A binder for this DUF2767 family protein from Morganellaceae faced a chemically mixed site: a largely helical surface on which isoleucine and alanine side chains lay among acidic and basic ones. Covering nonpolar groups is generally favorable, whereas removing water from a charge is costly unless a partner compensates. The problem was to reconcile the two on the face of an 89-residue minibinder.

Target sequence: MNIERDAIYESVCQVVGRSVMLLNEKGYRITHKNISAILEEQRVNEESKHMIAIYSIAIDLIDK

Starting binder sequence: ETAEELFERVERLVDRYNDAMRRLPASESTMKLILTIKLYSVLNAAQRVRDEIESAGGEDDAELIADLVDALRGRVRRAEEIIDAVLAN

Predicted starting complex, target first:
Amino acid sequence: MNIERDAIYESVCQVVGRSVMLLNEKGYRITHKNISAILEEQRVNEESKHMIAIYSIAIDLIDK
Amino acid sequence: ETAEELFERVERLVDRYNDAMRRLPASESTMKLILTIKLYSVLNAAQRVRDEIESAGGEDDAELIADLVDALRGRVRRAEEIIDAVLAN
């Protein structure tokens, strides 16, 4: 349980971090709205059920 | 979509979650954990909507309730997509 939960958390952090780096490369401000939009874009292009779920968790945590 | 229609979707989502948990083999423990995380995310958001509706007392909180309903709708949609994908296989 703890090992799997840690792996999920690490994956969520990775996709959020990558989204922030993409915003920075494109010159966009780092905001909840912009991070959520990038994550949604990446989620709809994803083929892996596992990765779709990781993006979905990330969006839940960021989008408020 | 109204808050009541959304609560009905949450009830159906719980049923589909239970179905997915029964169908997924023990080897899919990571996906089972993910679905449980998603379900709790939805249930927590639904509870926040219910709590705010019960405590509002008046029309002053309509904008907050609308924002909470929008957040719940997003979480329900994202959870439905994952659970339906699991059940499709």
């Amino acid at each position: 349980m703890n090992i799997e939960r840690d792996a999920i958390y690490e994956s969520v952090c990775q996709v959020v971090g990558r989204s922030v780096m993409l915003l920075n490369e494109k010159g966009y401000r780092i905001t909840h709205k912009n991070i959520s939009a990038i994550l949604e874009e990446q989620r709809v292009n994803e083929e892996s059920k596992h990765m779709i779920a990781i993006y979905s968790i990330a969006i839940d945590l960021i989008d408020k | 979509e109204t808050a009541e229609e959304l609560f009905e979707r949450v009830e159906r989502l719980v049923d589909r979650y239970n179905d997915a948990m029964r169908r997924l083999p023990a080897s899919e423990s990571t996906m089972k954990l993910i679905l449980t995380i998603k379900l709790y995310s939805v249930l927590n958001a639904a509870q926040r909507v219910r709590d705010e509706i019960e405590s509002a007392g008046g029309e002053d909180d309509a904008e907050l309730i609308a924002d909470l309903v929008d957040a719940l709708r997003g979480r329900v949609r994202r959870a439905e997509e994952i659970i339906d994908a699991v059940l499709a296989n």

All structures and binding outcomes were computed, and none was confirmed by measurement. Each trial changed the binder and was compared with the baseline, the best design up to that point.

## Trial 1: L33V

The L33V variant was predicted to gain affinity and became the baseline. On binder helix 2, leucine had rested against target E4, R5 and I8. Valine kept these neighbors and added target M1, while binder T30 came to lie against target H50. The shorter side chain may have let this end of the helix settle differently.

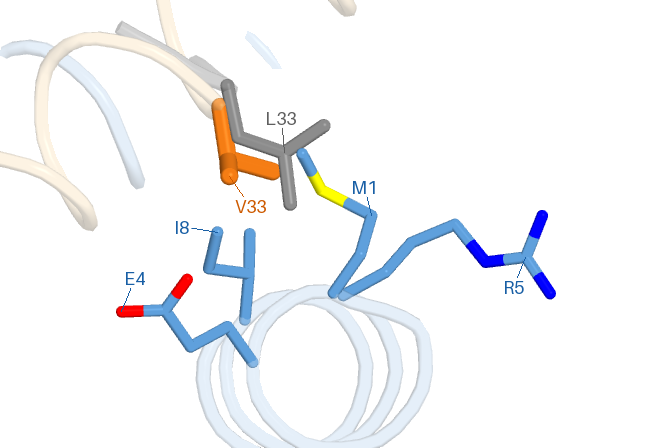
L33V beside target M1, E4, R5 and I8, with the old side chain gray, the new one orange and target residues blue. Only one of the repeated predictions is pictured each time, with dashes for its possible hydrogen bonds; the text counts only contacts that most of the models share.

## Trial 2: R77Y and R78N

Together, R77Y and R78N seemed to hurt predicted binding severely and were discarded. On binder helix 3, R77 had formed a salt bridge with target E40, while R78 had lain across target S56 and I59 and paired with D60 and D63. The variant could not be placed reliably on the target. Losing positive charge opposite these carboxylates was a plausible cause, although neither change was isolated.

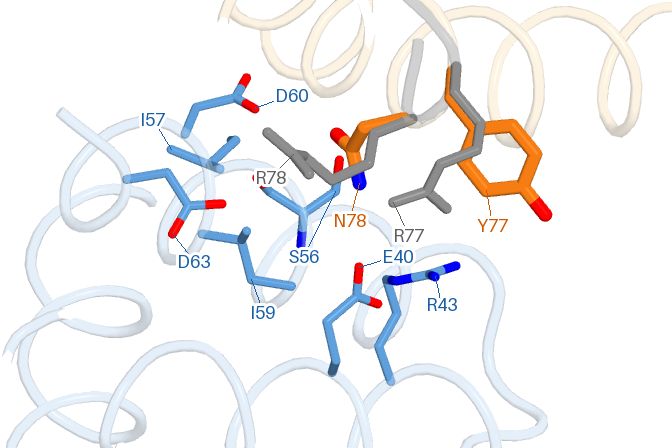
R77Y and R78N laid onto the earlier design's pose, near target E40, R43, D60 and D63.

## Trial 3: R78E and I82L

The main finding for R78E with I82L was a greatly weakened computed interaction, so the baseline stood. Binder I82 had touched target A53, but no dependable arrangement emerged to show what leucine did there. Glutamate at binder position 78 would face target D60 and D63 with a like charge, making it the likelier culprit of the two.

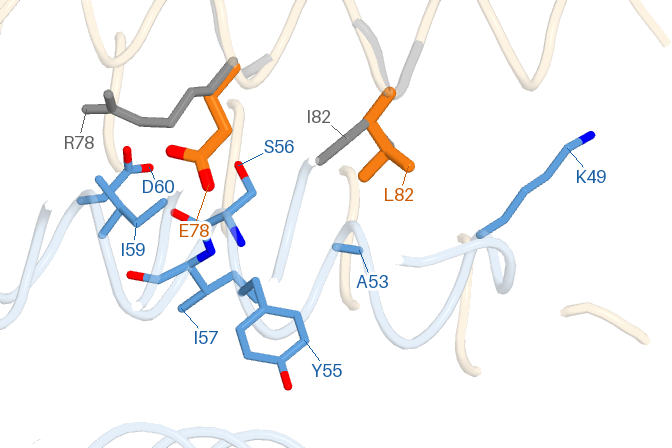
R78E and I82L superimposed on the earlier pose, near target A53, S56, I59 and D60.

## Trial 4: T30D and R75M

The variant carrying T30D and R75M was expected to lose affinity and was set aside. On binder helix 2, T30 had hydrogen-bonded to target E4 and touched I8 and H50; aspartate engaged only H50, now with a hydrogen bond. On helix 3, methionine stayed against target D60 but could not supply arginine's hydrogen bond to its backbone. Binder S41 also lost its bond to target D60, and binder R78 its salt bridge to target D63. Either change could have contributed.

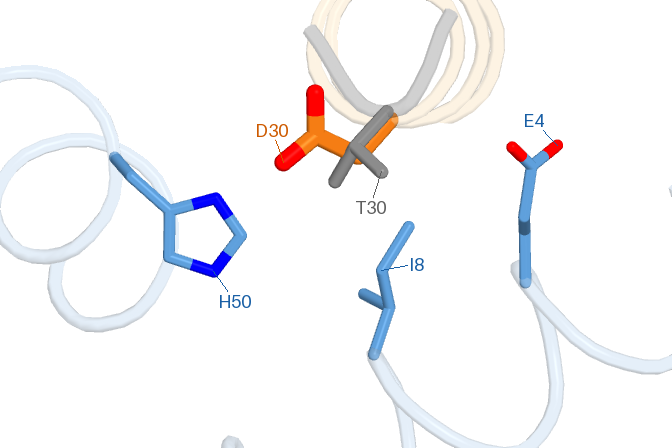
T30D with target E4, I8 and H50.

## Trial 5: I34L

I34L appeared to help modelled binding and was carried forward. On binder helix 2, isoleucine had contacted target I8, A53 and I57; leucine kept I8 and A53 but exchanged I57 for H50 and I54. Moving the branch away from the backbone probably suited this largely nonpolar patch. Binder T30 gained a backbone hydrogen bond to target E4, although binder V33 left target R5 and binder K38 lost its bond to the backbone of target S56.

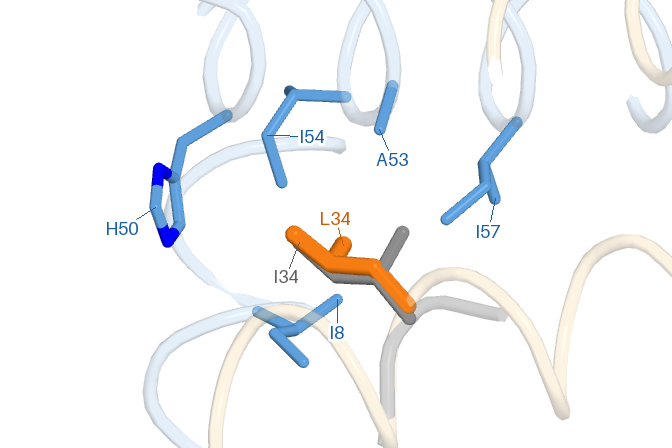
I34L among target I8, H50, A53, I54 and I57.

## Trial 6: L34S

The essential point about L34S was that it sharply weakened the predicted interaction, and leucine was retained. Binder L34 had covered target I8, H50, A53 and I54, whereas the serine variant had no trustworthy placement. A small hydroxyl side chain presumably left that patch unfilled.

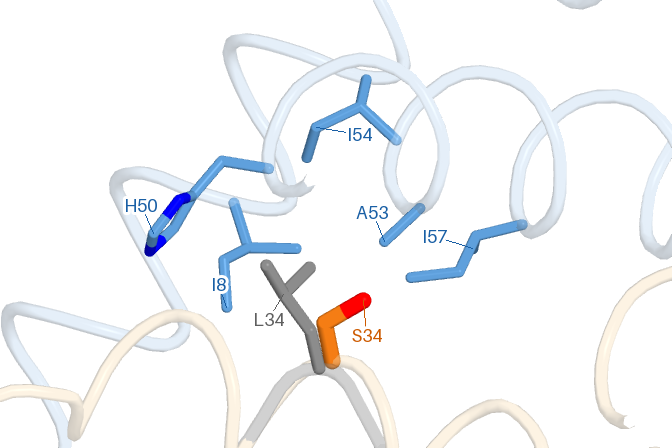
L34S laid onto the earlier pose, among target I8, H50, A53, I54 and I57.

## Trial 7: R75K and E81R

With R75K and E81R, the binder was predicted to lose much of its affinity, and neither change was kept. On helix 3, R75 had bonded to the backbone of target D60, and E81 had formed a salt bridge with target R43. The new contacts were too uncertain to read. Arginine at 81 might repel target R43, and the shorter lysine might miss the backbone, but these effects were not separated.

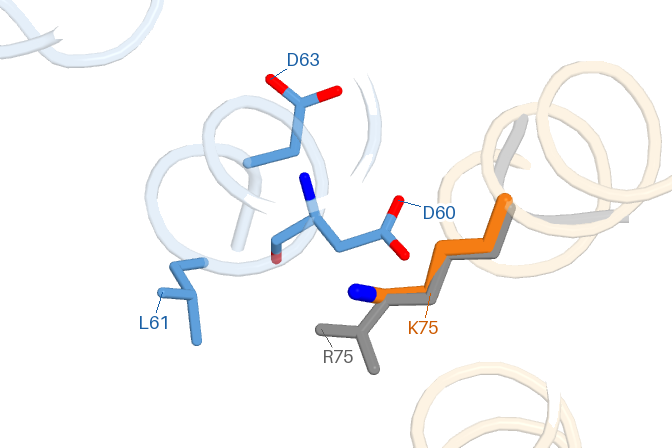
R75K overlaid on the earlier pose, beside target D60, L61 and D63.

## Trial 8: S29T and L34D

S29T combined with L34D seemed very damaging to computed binding, leaving the baseline in place. Binder S29, on helix 2, had hydrogen-bonded to target E4, and threonine at least preserved a hydroxyl. No reliable complex was obtained. As with serine at position 34, the likelier trouble was the loss of leucine against target I8, A53 and I54, here compounded by the cost of burying a charge.

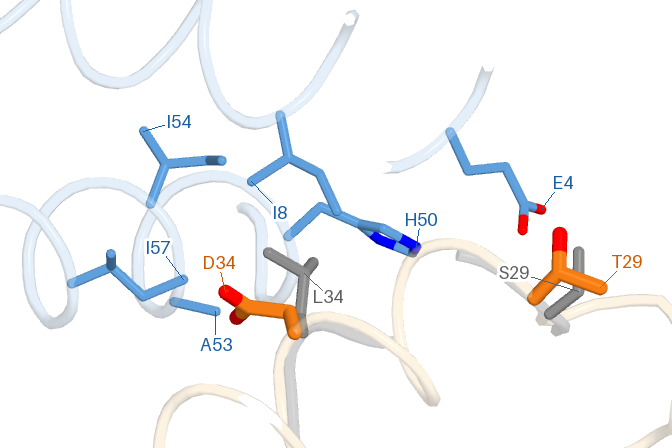
S29T and L34D laid onto the earlier pose, with target E4, I8, H50, A53 and I54.

## Trial 9: I37Q and K38R

The net effect of I37Q and K38R was a far weaker modelled interaction, and both were dropped. On binder helix 2, I37 had bridged target I8 and I57, whereas glutamine only grazed I57. Arginine preserved lysine's packing against target S56 and I57 and its salt bridge to D60, but not its hydrogen bond to S56. Binder T30 also lost its backbone bond to target E4, and binder L34 its contact with target I54. Poorer nonpolar coverage may have accounted for much of the decline.

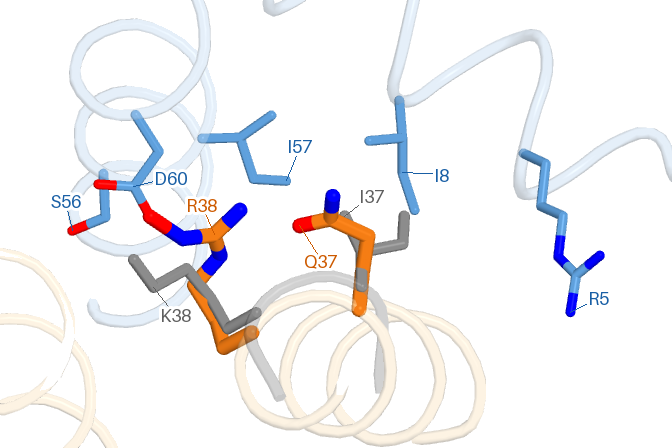
I37Q and K38R with target R5, I8, S56, I57 and D60.

## Trial 10: K38Q and R78I

The variant with K38Q and R78I was expected to suffer a large loss of affinity and was not adopted. Binder K38 and R78 had converged on target D60 from different helices, with R78 also pairing with target E40 and D63. The neutral replacements yielded no convincing binding geometry. The result resembled the earlier replacements of R78, although each of those had also come with a second change.

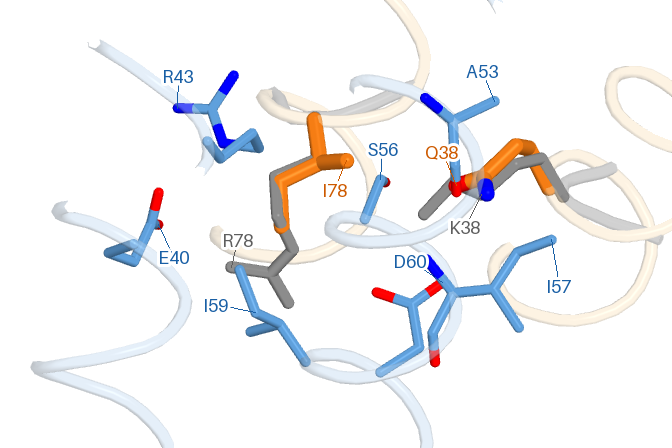
K38Q and R78I superimposed on the earlier pose, near target E40, S56, I57 and D60.

## Trial 11: T30D

On its own, T30D seemed to hurt predicted binding, so threonine stayed. Aspartate remained against target H50 but lost the side-chain and backbone hydrogen bonds to target E4. A carboxylate cannot replace a hydroxyl as a donor and probably repelled the glutamate, which could also explain part of the decline in trial 4.

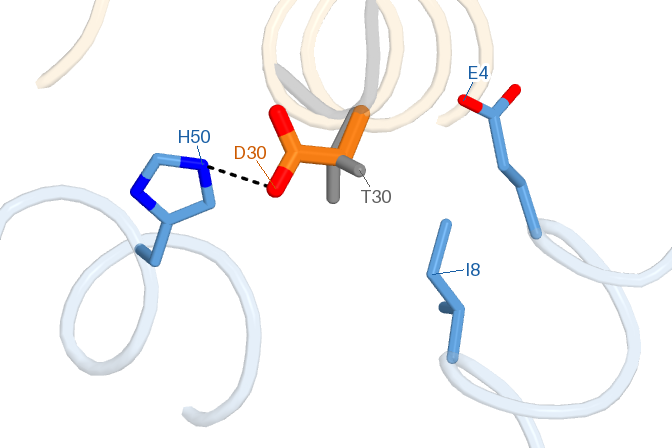
T30D beside target E4, I8 and H50.

## Trial 12: R77M and I82V

The finding for R77M with I82V was a weaker computed interaction, and the baseline was unchanged. Methionine made no lasting target contact, giving up arginine's salt bridge to target E40 but also its closeness to the like-charged R43. Valine still touched target A53, perhaps less fully than the larger isoleucine. The contacts did not establish which change mattered.

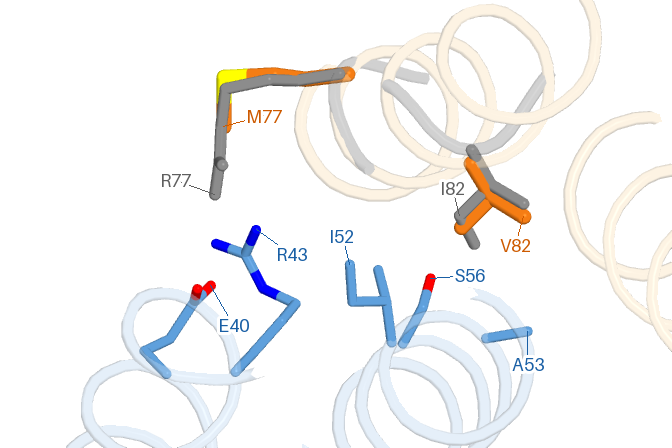
R77M and I82V with target E40, R43, I52, A53 and S56.

## Trial 13: V33M and R77A

The variant bearing V33M and R77A was predicted to keep roughly the affinity of the baseline and did not replace it. Methionine met target I8 as valine had, while alanine lost the salt bridge to target E40. Unless the changes offset each other, binder R77 contributed little, possibly because repulsion from target R43 balanced that attraction. This reading pointed tentatively to I82V in the preceding trial.

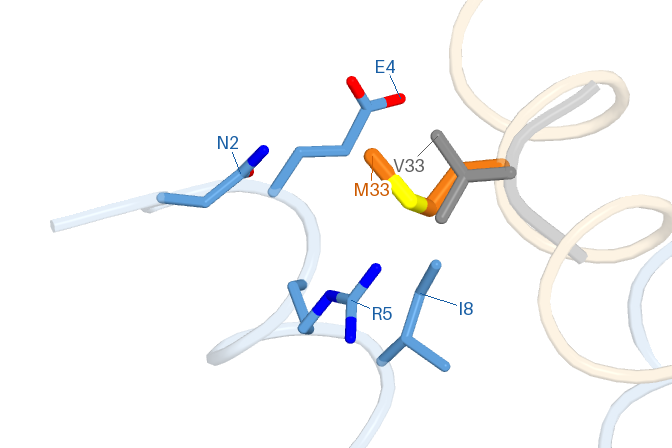
V33M near target N2, E4, R5 and I8.

## Trial 14: L34Y and I37Y

L34Y and I37Y together appeared to harm modelled binding greatly and were rejected. The aliphatic originals had shared target I8 and between them covered H50, A53, I54 and I57. With tyrosines, the binder's position could not be established. The rings may have been too bulky for this patch, or their hydroxyls left without partners.

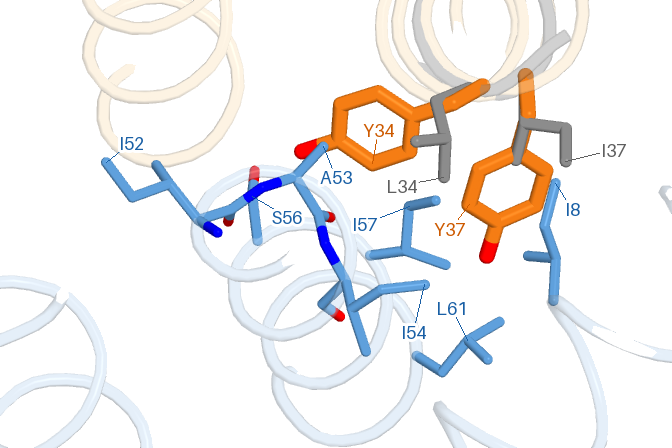
L34Y and I37Y laid onto the earlier pose, among target I8, A53, I54 and I57.

## Trial 15: E81D and I82K

The chief consequence of E81D with I82K was a much weaker predicted interaction, and neither was carried forward. No credible complex showed the new contacts. Aspartate might have been too short to preserve the salt bridge from binder E81 to target R43, while lysine would bring a charge to where binder I82 had met the methyl group of target A53.

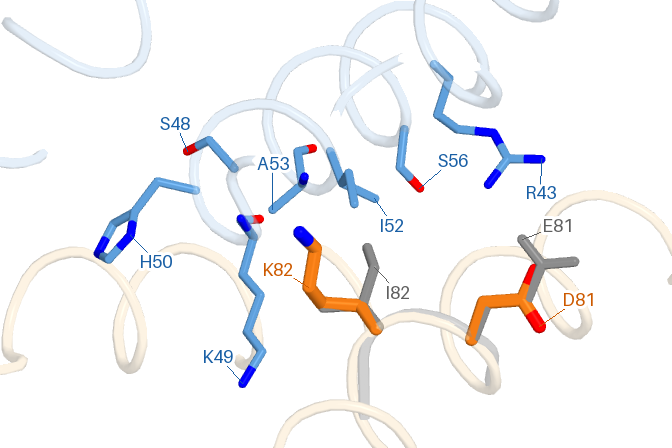
E81D and I82K overlaid on the earlier pose, near target R43, K49, I52 and A53.

## Trial 16: V33L and A71K

The variant combining V33L and A71K was expected to gain affinity and became the baseline. Binder V33 by now touched only target I8, and the restored leucine reached E4 and R5 as well. On helix 3, A71 had made no persistent contact, whereas lysine extended to target D63 and K64. Since valine had been preferred in trial 1, either lysine supplied the gain or the preference at 33 had shifted, perhaps after I34L.

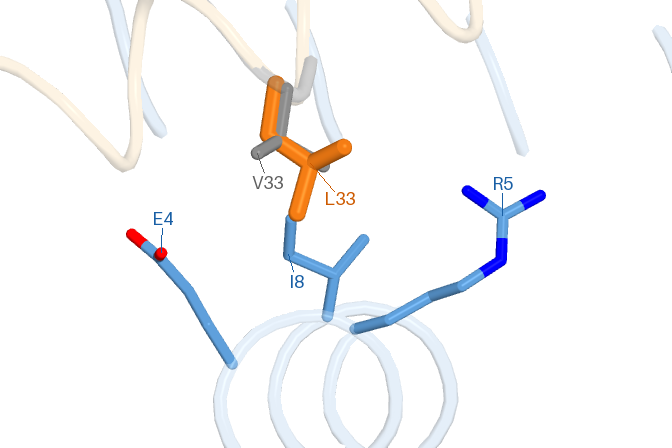
V33L with target E4, R5 and I8.

## Trial 17: K38L and N89E

K38L together with N89E seemed to help computed binding, and both were kept. Leucine gave up lysine's hydrogen bond to target S56 and salt bridge to D60, but stayed against S56 and I57 and added A53. In the binder's terminal loop, N89 had only brushed target K49, whereas glutamate formed a salt bridge with it. Broader nonpolar packing, the new charge pair, or both could have been responsible.

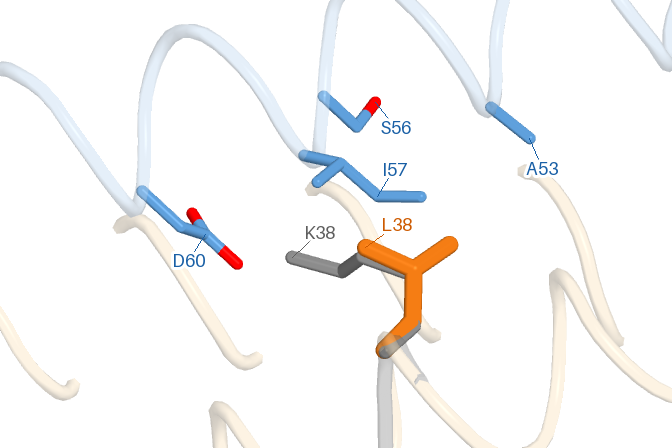
K38L beside target A53, S56, I57 and D60.

## The resulting interface

The best design overall came from trial 17 and was predicted to bind far better than the start. It carried I34L, K38L, A71K and N89E, with position 33 returned to leucine.

Final binder sequence: ETAEELFERVERLVDRYNDAMRRLPASESTMKLLLTILLYSVLNAAQRVRDEIESAGGEDDAELIADLVDKLRGRVRRAEEIIDAVLAE

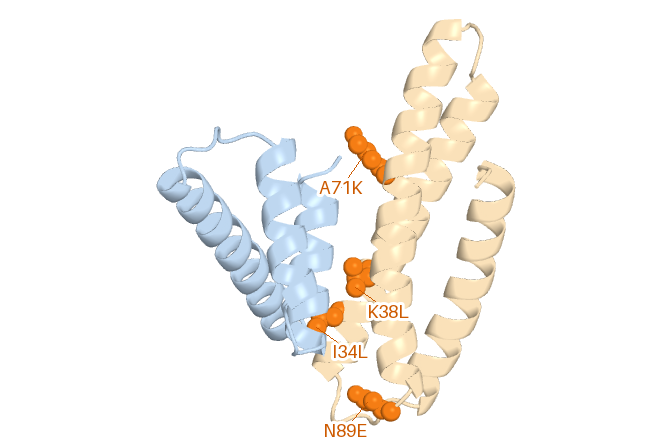
The whole final complex, with the target pale blue, the binder pale orange and side chains differing from the start as orange spheres.

The predictions favored an aliphatic face on binder helix 2, laid over target I8, A53, I54 and I57. Leucine at 34 had the most direct support, while I37 and L38 were supported only by paired changes, and position 33 accommodated valine, leucine or methionine depending on context. At one end of this face, binder S29 and T30 offered hydroxyls to target E4, with threonine preferred to aspartate at 30.

Around this core, the favored designs matched the target's polar groups: binder S41, R75 and R78 toward target D60, binder E81 toward target R43, and binder E89 toward target K49. Binder K71 reached the target's C-terminus, and binder I82 covered target I52 and A53. None of these contributions was isolated, and binder R77 appeared comparatively dispensable. The predictions argued against polar or bulky aromatic residues at binder positions 34 and 37, an acid facing target E4, a charge at 82, and combinations that removed R78 or E81.